# Designing an antibody against the UPF0235 protein GOHSU_12_00540

The target is GOHSU_12_00540, a small UPF0235 family protein from Actinomycetes. Its binding site spans several strands, an acidic turn, nearby loops and the end of a helix.

Target sequence: MAAAPQQIAVTVKPNSKKGPLVQTGPDGALTVYVREPATEGKANKAVGVLLAEHFGVPKSAVVLVGGATSRLKRFRIR

Starting antibody Fv: VH: EVQLVESGGGLVQPGGSLRLSCAASGFTSSSYAMHWVRQAPGKGLEWVAGIIVPLGDTYYADSVKGRFTISADTSKNTAYLQMNSLRAEDTAVYYCARRELYTISRRTYWGQGTLVTVSS VL: DIQMTQSPSSLSASVGDRVTITCRASQDVYARLAWYQQKPGKAPKLLISWASRLQSGVPSRFSGSGSGTDFTLTISSLQPEDFATYYCQQSAEYPITFGQGTKVEIK

In silico complex, binder last:
Amino acid sequence: MAAAPQQIAVTVKPNSKKGPLVQTGPDGALTVYVREPATEGKANKAVGVLLAEHFGVPKSAVVLVGGATSRLKRFRIR
Amino acid sequence: EVQLVESGGGLVQPGGSLRLSCAASGFTSSSYAMHWVRQAPGKGLEWVAGIIVPLGDTYYADSVKGRFTISADTSKNTAYLQMNSLRAEDTAVYYCARRELYTISRRTYWGQGTLVTVSS
Amino acid sequence: DIQMTQSPSSLSASVGDRVTITCRASQDVYARLAWYQQKPGKAPKLLISWASRLQSGVPSRFSGSGSGTDFTLTISSLQPEDFATYYCQQSAEYPITFGQGTKVEIK
């Protein structure tokens, strides 16, 4: 049976000196630090690149599915 | 059914060492966070250490850094807490707790606890 | 580190009462907050995750709410088996931190 598409919860911290960094939180969710600002989707794009690297998948496999303007976002990994 | 069982607790003198084990069974995921949480008699809960499996990242409370080491043996489905340079204030029931990564389940599993007493 | 402050530290209540326990974080925890119930001699039992998500098998009289730094656990009609100590826990970042606990006793 095919599994449901994976969705992951991500807390994004833009404008961060810690970036670029993907940290697995104690609750199993991710915190992603990026240097980019939250404006014009720059942080979202940077987060997508880092998640692709973290999961070892093409950038196109990482799709933002919720929270475009929020620090708490949901992504699907294909 | 899933189960976590701690072992290795006991009575030890200050300055001594113990190794706690947390044996897991019934879990199907290979990606998880394992935590040790302790509770001194009559006191609240205190997180001690955590490990992210299989990534291997480890984290420690300031109160135990340099003295305790968390590890995991994935072939045995077991996590460990090596406790060195034990002090009286380390006396507590030690629980292991497990959380699967990247899932929406939002469930945390706990063992029954194992007692560590540090006394002369 | 994120400090978690629970209030009250204890309370006495009767069966059937509505009970409210609050938890304040020293900084935003992004709803990555859990509530636990613990009875003497037992491991903590997870009631609520993600601030408001009731765990399977937990009675619906338990509910969680809040966001940012301020969170609430509510028991709508207290039952005899609900006399226990309750803890909030943030897990947004390391180290994991718990509130000091709230002991709910029978009046």

All structures and changes in binding described here are computed predictions, not experimental observations. Numbering is sequential along each chain, and antibody residues are marked VH or VL.

At the start, VH His35 and VL Ser91, Tyr94 and Ile96 surround Pro26 in the target's turn, while VL Arg32 pairs with the adjacent Asp27. Each variant is compared with the parent sequence, meaning the best design so far.

## The Pro26 turn and its surroundings

What happens with VH Met34Ile and VH Ile104Pro?

The variant scores about level with the parent sequence, which is kept. VH position 34 has no steady target contact with either side chain. VH Ile104 only grazes target Gln7 and the proline makes no lasting contact, so there seems little to lose here.

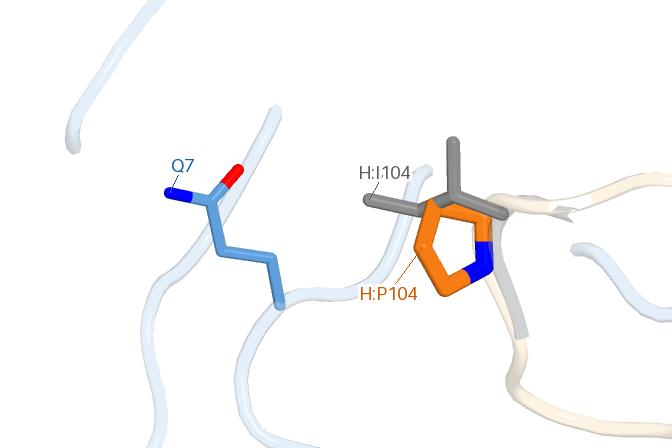
VH Ile104Pro near target Gln7, with the old side chain gray, the new one orange and the target blue. Throughout, dashed lines are the polar contacts of just the one model drawn; the description keeps to bonds found in a majority of the models.

How do VH Tyr59Ser and VL Tyr94Glu fare together?

This variant is far less likely to bind, by the model. VL Tyr94 lies against target Gly25 and Pro26 and hydrogen-bonds to the Thr24 backbone, whereas VH Tyr59 merely brushes Gln23. The variant cannot be placed reliably, but a glutamate may be ill suited to covering a proline beside the acidic Asp27.

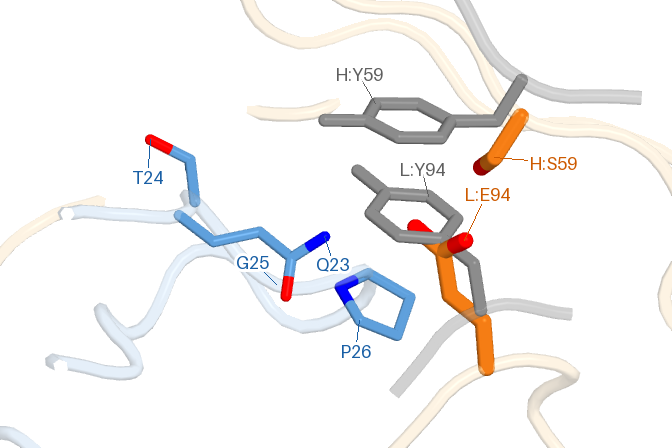
VL Tyr94Glu and VH Tyr59Ser with target Gln23, Thr24, Gly25 and Pro26.

What about VL Arg32Val with VL Ser91Asn?

The calculation strongly disfavors the pair. VL Arg32 forms a salt bridge with target Asp27 and hydrogen-bonds to Thr11, Thr31 and the Ala29 backbone, while VL Ser91 fits against Pro26 and Asp27. The new arrangement is uncertain. Valine cannot supply arginine's polar bonds, and asparagine may crowd the turn.

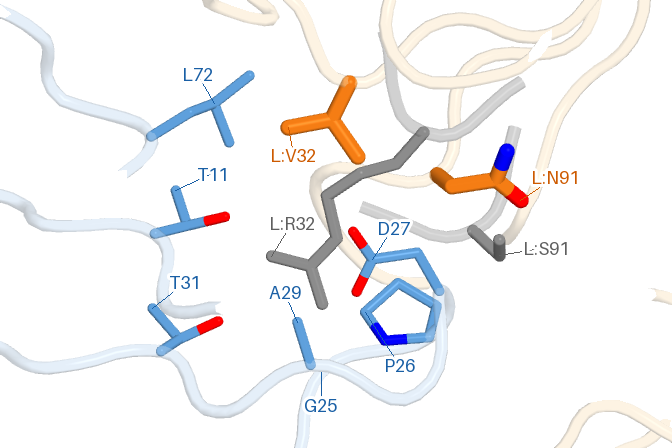
VL Arg32Val and VL Ser91Asn among target Thr11, Pro26, Asp27, Ala29 and Thr31.

What follows from VH His35Leu and VH Tyr102His?

The variant is expected to be a weaker binder. VH His35 touches target Pro26 and hydrogen-bonds to its backbone. VH Tyr102 rests on target Leu30 and Phe55, bonds to His54 and pairs its backbone with Gly28. No dependable structure emerges, though leucine's lack of a polar group and histidine's smaller, more polar ring could each contribute.

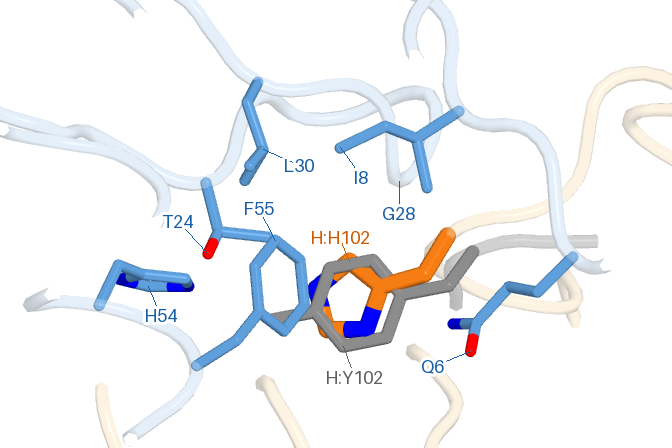
VH Tyr102His with target Ile8, Gly28, Leu30, His54 and Phe55.

Where does VH Ala33Gly with VL Tyr94Leu rank?

It scores far below the parent sequence. VH Ala33 scarcely reaches target Pro26, which VL Tyr94 covers. Leucine cannot reproduce the tyrosine's bond to the Thr24 backbone, and glycine may loosen its own loop. With no trustworthy model of the complex, the cause stays open.

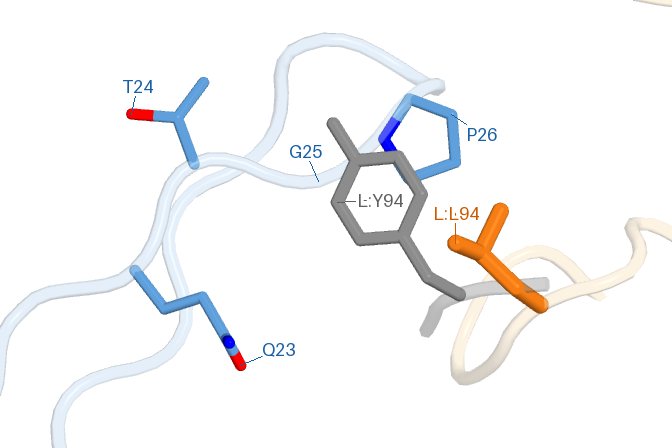
VL Tyr94Leu beside target Gln23, Thr24, Gly25 and Pro26.

What is the effect of VH Leu55Tyr and VH Leu101Ala?

Together they are predicted to destabilize the complex. VH position 55 trades glancing contact with target Thr24 and His54 for packing on Met1, and VH position 101 moves from Thr24 to Gly28. VH Tyr102 gains target Pro5, but VL Tyr94 loses its bond to Thr24. Thinner coverage of that strand may be the cost.

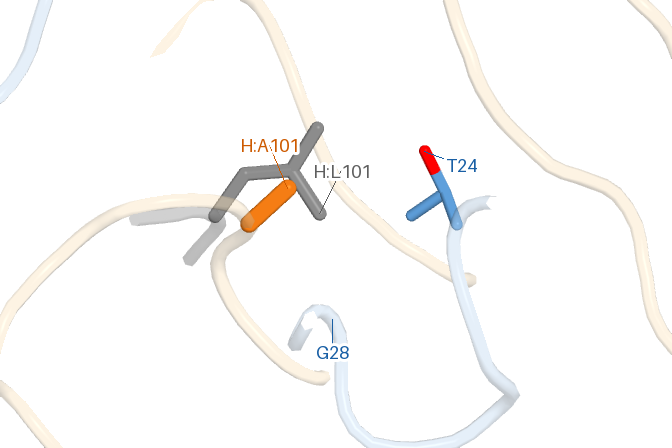
VH Leu101Ala with target Thr24 and Gly28.

## The strands flanking the turn

What does VH Ile104Pro do alongside VL Ala92Phe?

This variant is expected to be a stronger binder, and it becomes the parent sequence. VL Ala92 hardly reaches target Thr31, whereas the larger phenylalanine packs against it. VH Pro104 again has no steady contact. Elsewhere, VH Pro54 and Tyr102 gain target Ala2 and VH Leu55 gains Met1, while VL Trp50, Glu93 and Tyr94 lose their links to Ala9, Lys13 and Thr24, respectively. The proline's earlier neutral showing points toward the phenylalanine, but neither replacement is tested alone.

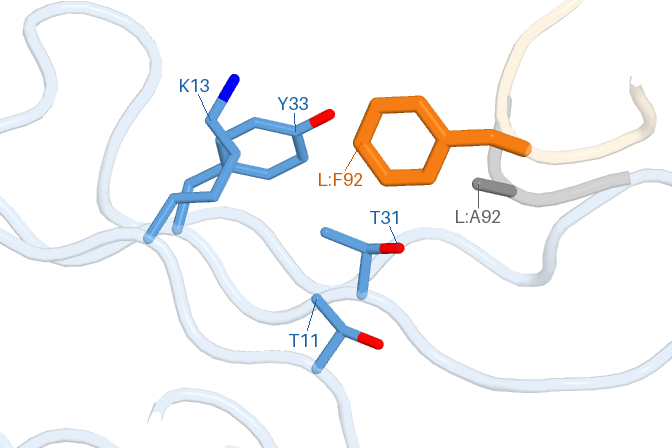
VL Ala92Phe with target Thr11, Lys13, Thr31 and Tyr33.

How does the design respond to VL Ser91Asn and VL Phe92Trp?

By the model, it becomes much less likely to bind. In the parent sequence, VL Ser91 sits against target Pro26 and Asp27, and VL Phe92 against Thr31. Both replacements add bulk, so crowding is plausible, although the variant's placement is unresolved. Both variants containing VL Asn91 fare badly, which casts suspicion on it.

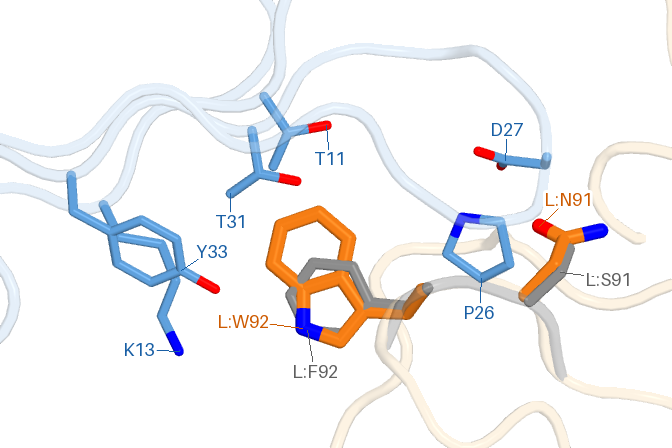
VL Phe92Trp and VL Ser91Asn, laid onto the earlier design's pose, near target Pro26, Asp27, Thr31 and Tyr33.

What comes of VH Ile52Leu with VL Asp28Asn?

The variant scores below the parent sequence. Either side chain at VH position 52 touches target Thr24, and neither at VL position 28 holds a steady contact. Only the packing of VH Leu55 on target Met1 disappears, so the contacts leave this result largely unexplained.

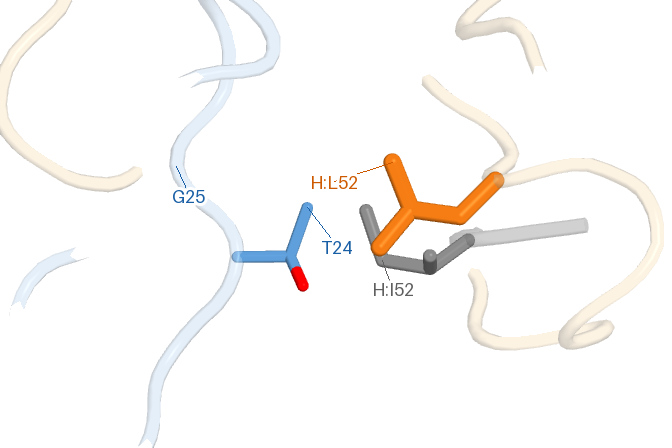
VH Ile52Leu beside target Thr24 and Gly25.

And if VH Ile52Leu is paired with VH Tyr102Ile?

This pair is disfavored by the calculation. VH Leu52 still meets target Thr24. VH Tyr102 nestles among target Ala2, Pro5, Ile8, Leu30 and Phe55 and bonds to Gly28 and His54, and isoleucine keeps none of this. VH Pro54, Leu55 and Leu101 also lose contacts. A short, branched side chain probably cannot fill the ring's place, though VH Leu52 may share the blame.

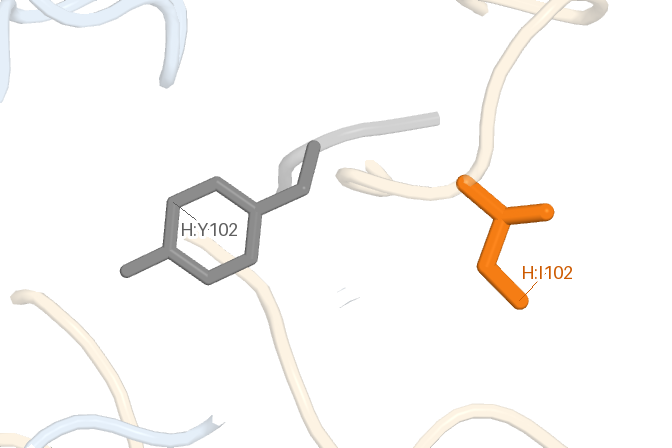
VH Tyr102Ile, with the old binder laid onto the new pose and no target residue close enough to draw.

## The amino terminus and the basic patch

What changes with VH Ser31Asn and VH Thr108Glu?

These replacements are predicted to stabilize the complex, and both enter the parent sequence. VH Ser31 only skims target Ala2 and Ala3, while the longer asparagine hydrogen-bonds to the Ala3 backbone. VH position 108 has no steady contact before or after. VH Arg99 gains a bond to the target's Pro26 backbone, VH Tyr102 pairs its backbone with Ala9, and VH Pro104 meets Gln7, although VH Leu55 and Leu101 lose packing. The benefit may come from this wider settling of the loops.

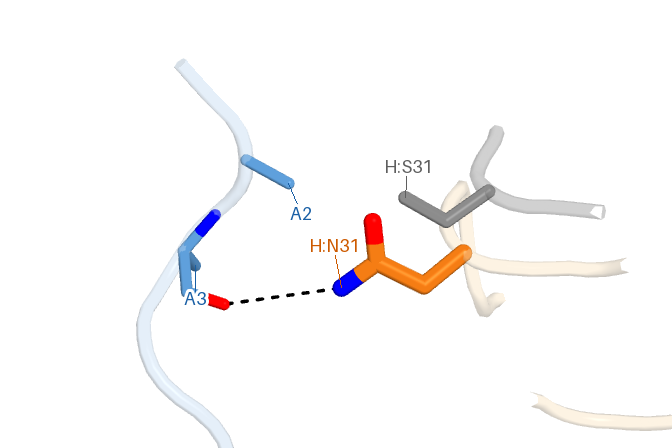
VH Ser31Asn with target Ala2 and Ala3.

How do VL Tyr30Leu and VL Tyr94Asn compare?

Predicted binding is about unchanged, so the parent sequence stays. VL Leu30 covers target Thr11, Lys13 and Arg71 as the tyrosine does, and VL Asn94 still touches Pro26. VH His35 and Arg99 release Pro26, while VH Ile52, Leu55 and Tyr59 gain contacts at Gly28 or Thr24, perhaps compensating. Neither ring appears essential in this background.

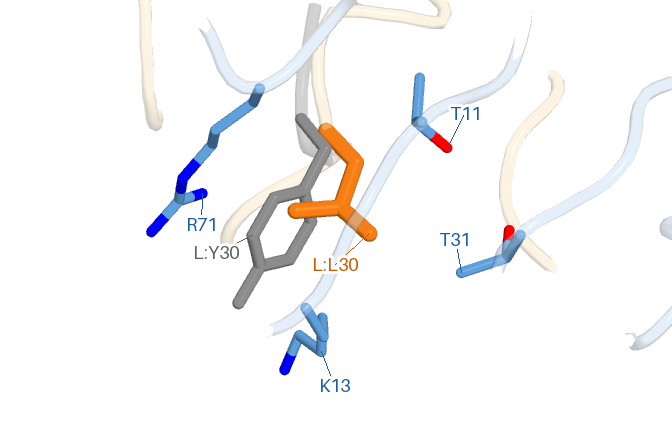
VL Tyr30Leu with target Thr11, Lys13, Thr31 and Arg71.

What results from VH Tyr102Glu and VL Asp28Glu?

A much weaker binder is expected. VH Glu102 gives up the tyrosine's packing on target Pro5, Ile8, Leu30 and Phe55, along with the backbone bonds to Ala9 and Gly28. A charge is probably unwelcome in that hydrophobic patch. VL Asp28 forms a salt bridge with target Arg71 in this parent sequence, and glutamate loses it despite carrying the same charge.

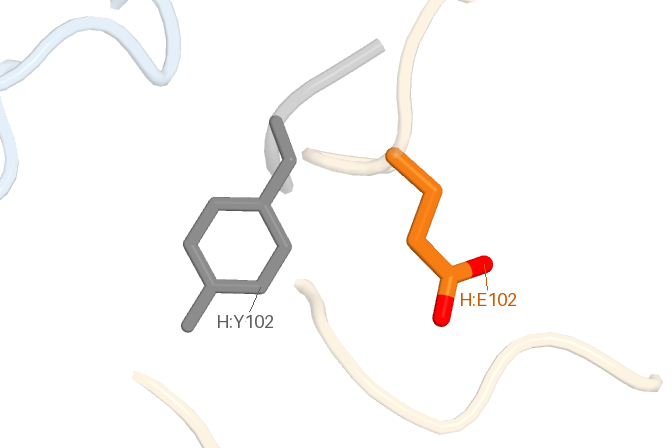
VH Tyr102Glu, with the old binder laid onto the new pose and no target residue near enough to show.

What happens when VH Asn31Ser accompanies VL Arg53Asn?

The calculation has no clear preference, and the parent sequence is retained. VH Ser31 drops the bond to target Ala3, and VL Asn53 only brushes Leu72, on which the arginine rests. Both contacts look dispensable, which cautions against crediting the earlier gain to VH Asn31 alone.

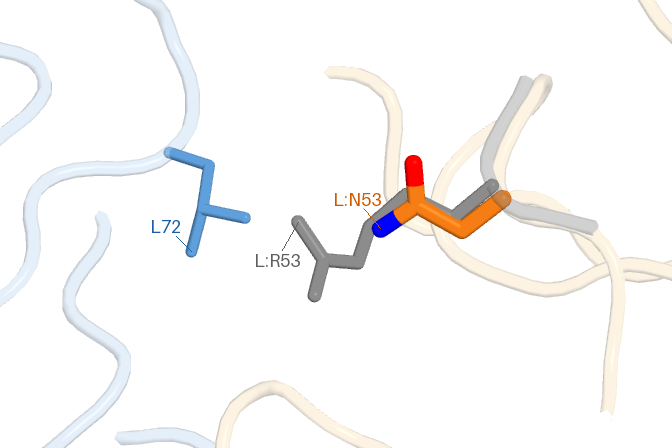
VL Arg53Asn beside target Leu72.

How does VH Leu101Asn with VL Trp50Ile perform?

It scores far below the parent sequence. VH position 101 stays at the fringe of target Thr24 and Gly28. VL Trp50 spans target Ala29 and Leu72, but isoleucine reaches only Leu72. VH Pro104, VL Ala31 and VL Arg53 also part from Arg74, Arg71 and Leu72, respectively, suggesting that the broad ring helps seat this side of the interface.

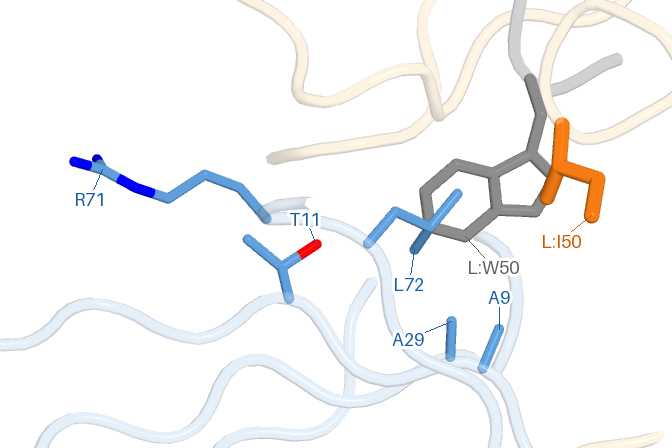
VL Trp50Ile with target Ala9, Thr11, Ala29, Arg71 and Leu72.

What do VH His35Asp and VL Tyr30Arg do?

They are predicted to destabilize the complex greatly. VL Tyr30 lies along target Thr11, Lys13 and Arg71, whereas arginine brings its positive charge close to those basic side chains and is probably repelled. VH Asp35 loses the histidine's hold on target Pro26. VH Tyr102 shifts from Ala9 toward Thr24, and VH Pro104 leaves Gln7 and Ala9. Either replacement could drive the loss.

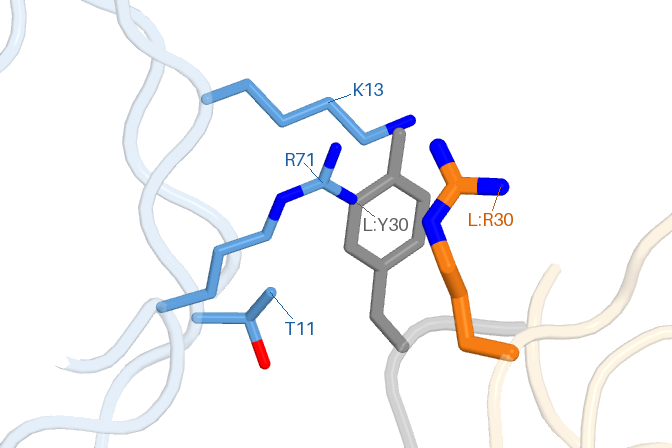
VL Tyr30Arg with target Thr11, Lys13 and Arg71.

## The whole interface

The best design carries VH Ser31Asn, Ile104Pro and Thr108Glu with VL Ala92Phe. It scores far above the starting antibody, and its interface is modelled with confidence.

Final sequence: VH: EVQLVESGGGLVQPGGSLRLSCAASGFTSSNYAMHWVRQAPGKGLEWVAGIIVPLGDTYYADSVKGRFTISADTSKNTAYLQMNSLRAEDTAVYYCARRELYTPSRREYWGQGTLVTVSS VL: DIQMTQSPSSLSASVGDRVTITCRASQDVYARLAWYQQKPGKAPKLLISWASRLQSGVPSRFSGSGSGTDFTLTISSLQPEDFATYYCQQSFEYPITFGQGTKVEIK

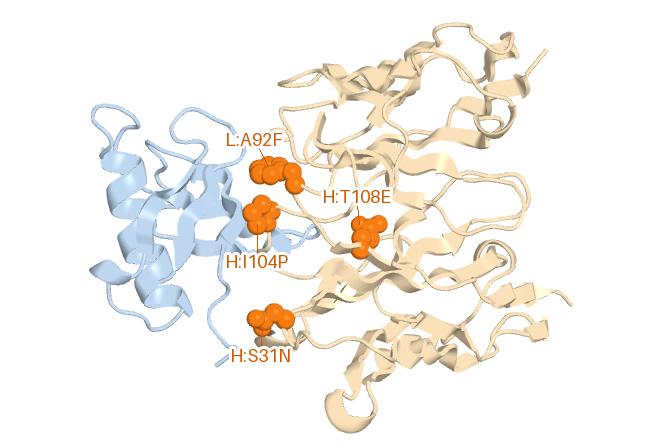
The final complex, with the target pale blue, the binder pale orange and side chains that differ from the start as orange spheres.

What does this target want from a binder?

Since the replacements come in pairs, the preferences at single positions are inferences. The predictions favor a tyrosine at VH 102, with its ring among target Pro5, Ile8, Leu30 and Phe55 and its backbone paired with Ala9 and Gly28. At the Pro26 and Asp27 turn, they favor a positive, hydrogen-bonding arginine at VL 32, a small serine at VL 91 and histidine at VH 35. They also prefer a broad tryptophan at VL 50 across target Ala29 and Leu72, and isoleucine over leucine at VH 52 beside Thr24.

VL 30 accepts an uncharged tyrosine or leucine against target Lys13 and Arg71, and VL 94 accepts tyrosine or asparagine. The retained replacements are favored as pairs, although VL Phe92 and VH Glu108 are not among the steady contacts of the final complex.

The predictions argue against positive charge facing target Lys13 and Arg71, acidic side chains against Pro26 or the hydrophobic patch, leucine at VL 94, extra bulk at VL 91, and smaller side chains in place of VH Tyr102 or VL Trp50.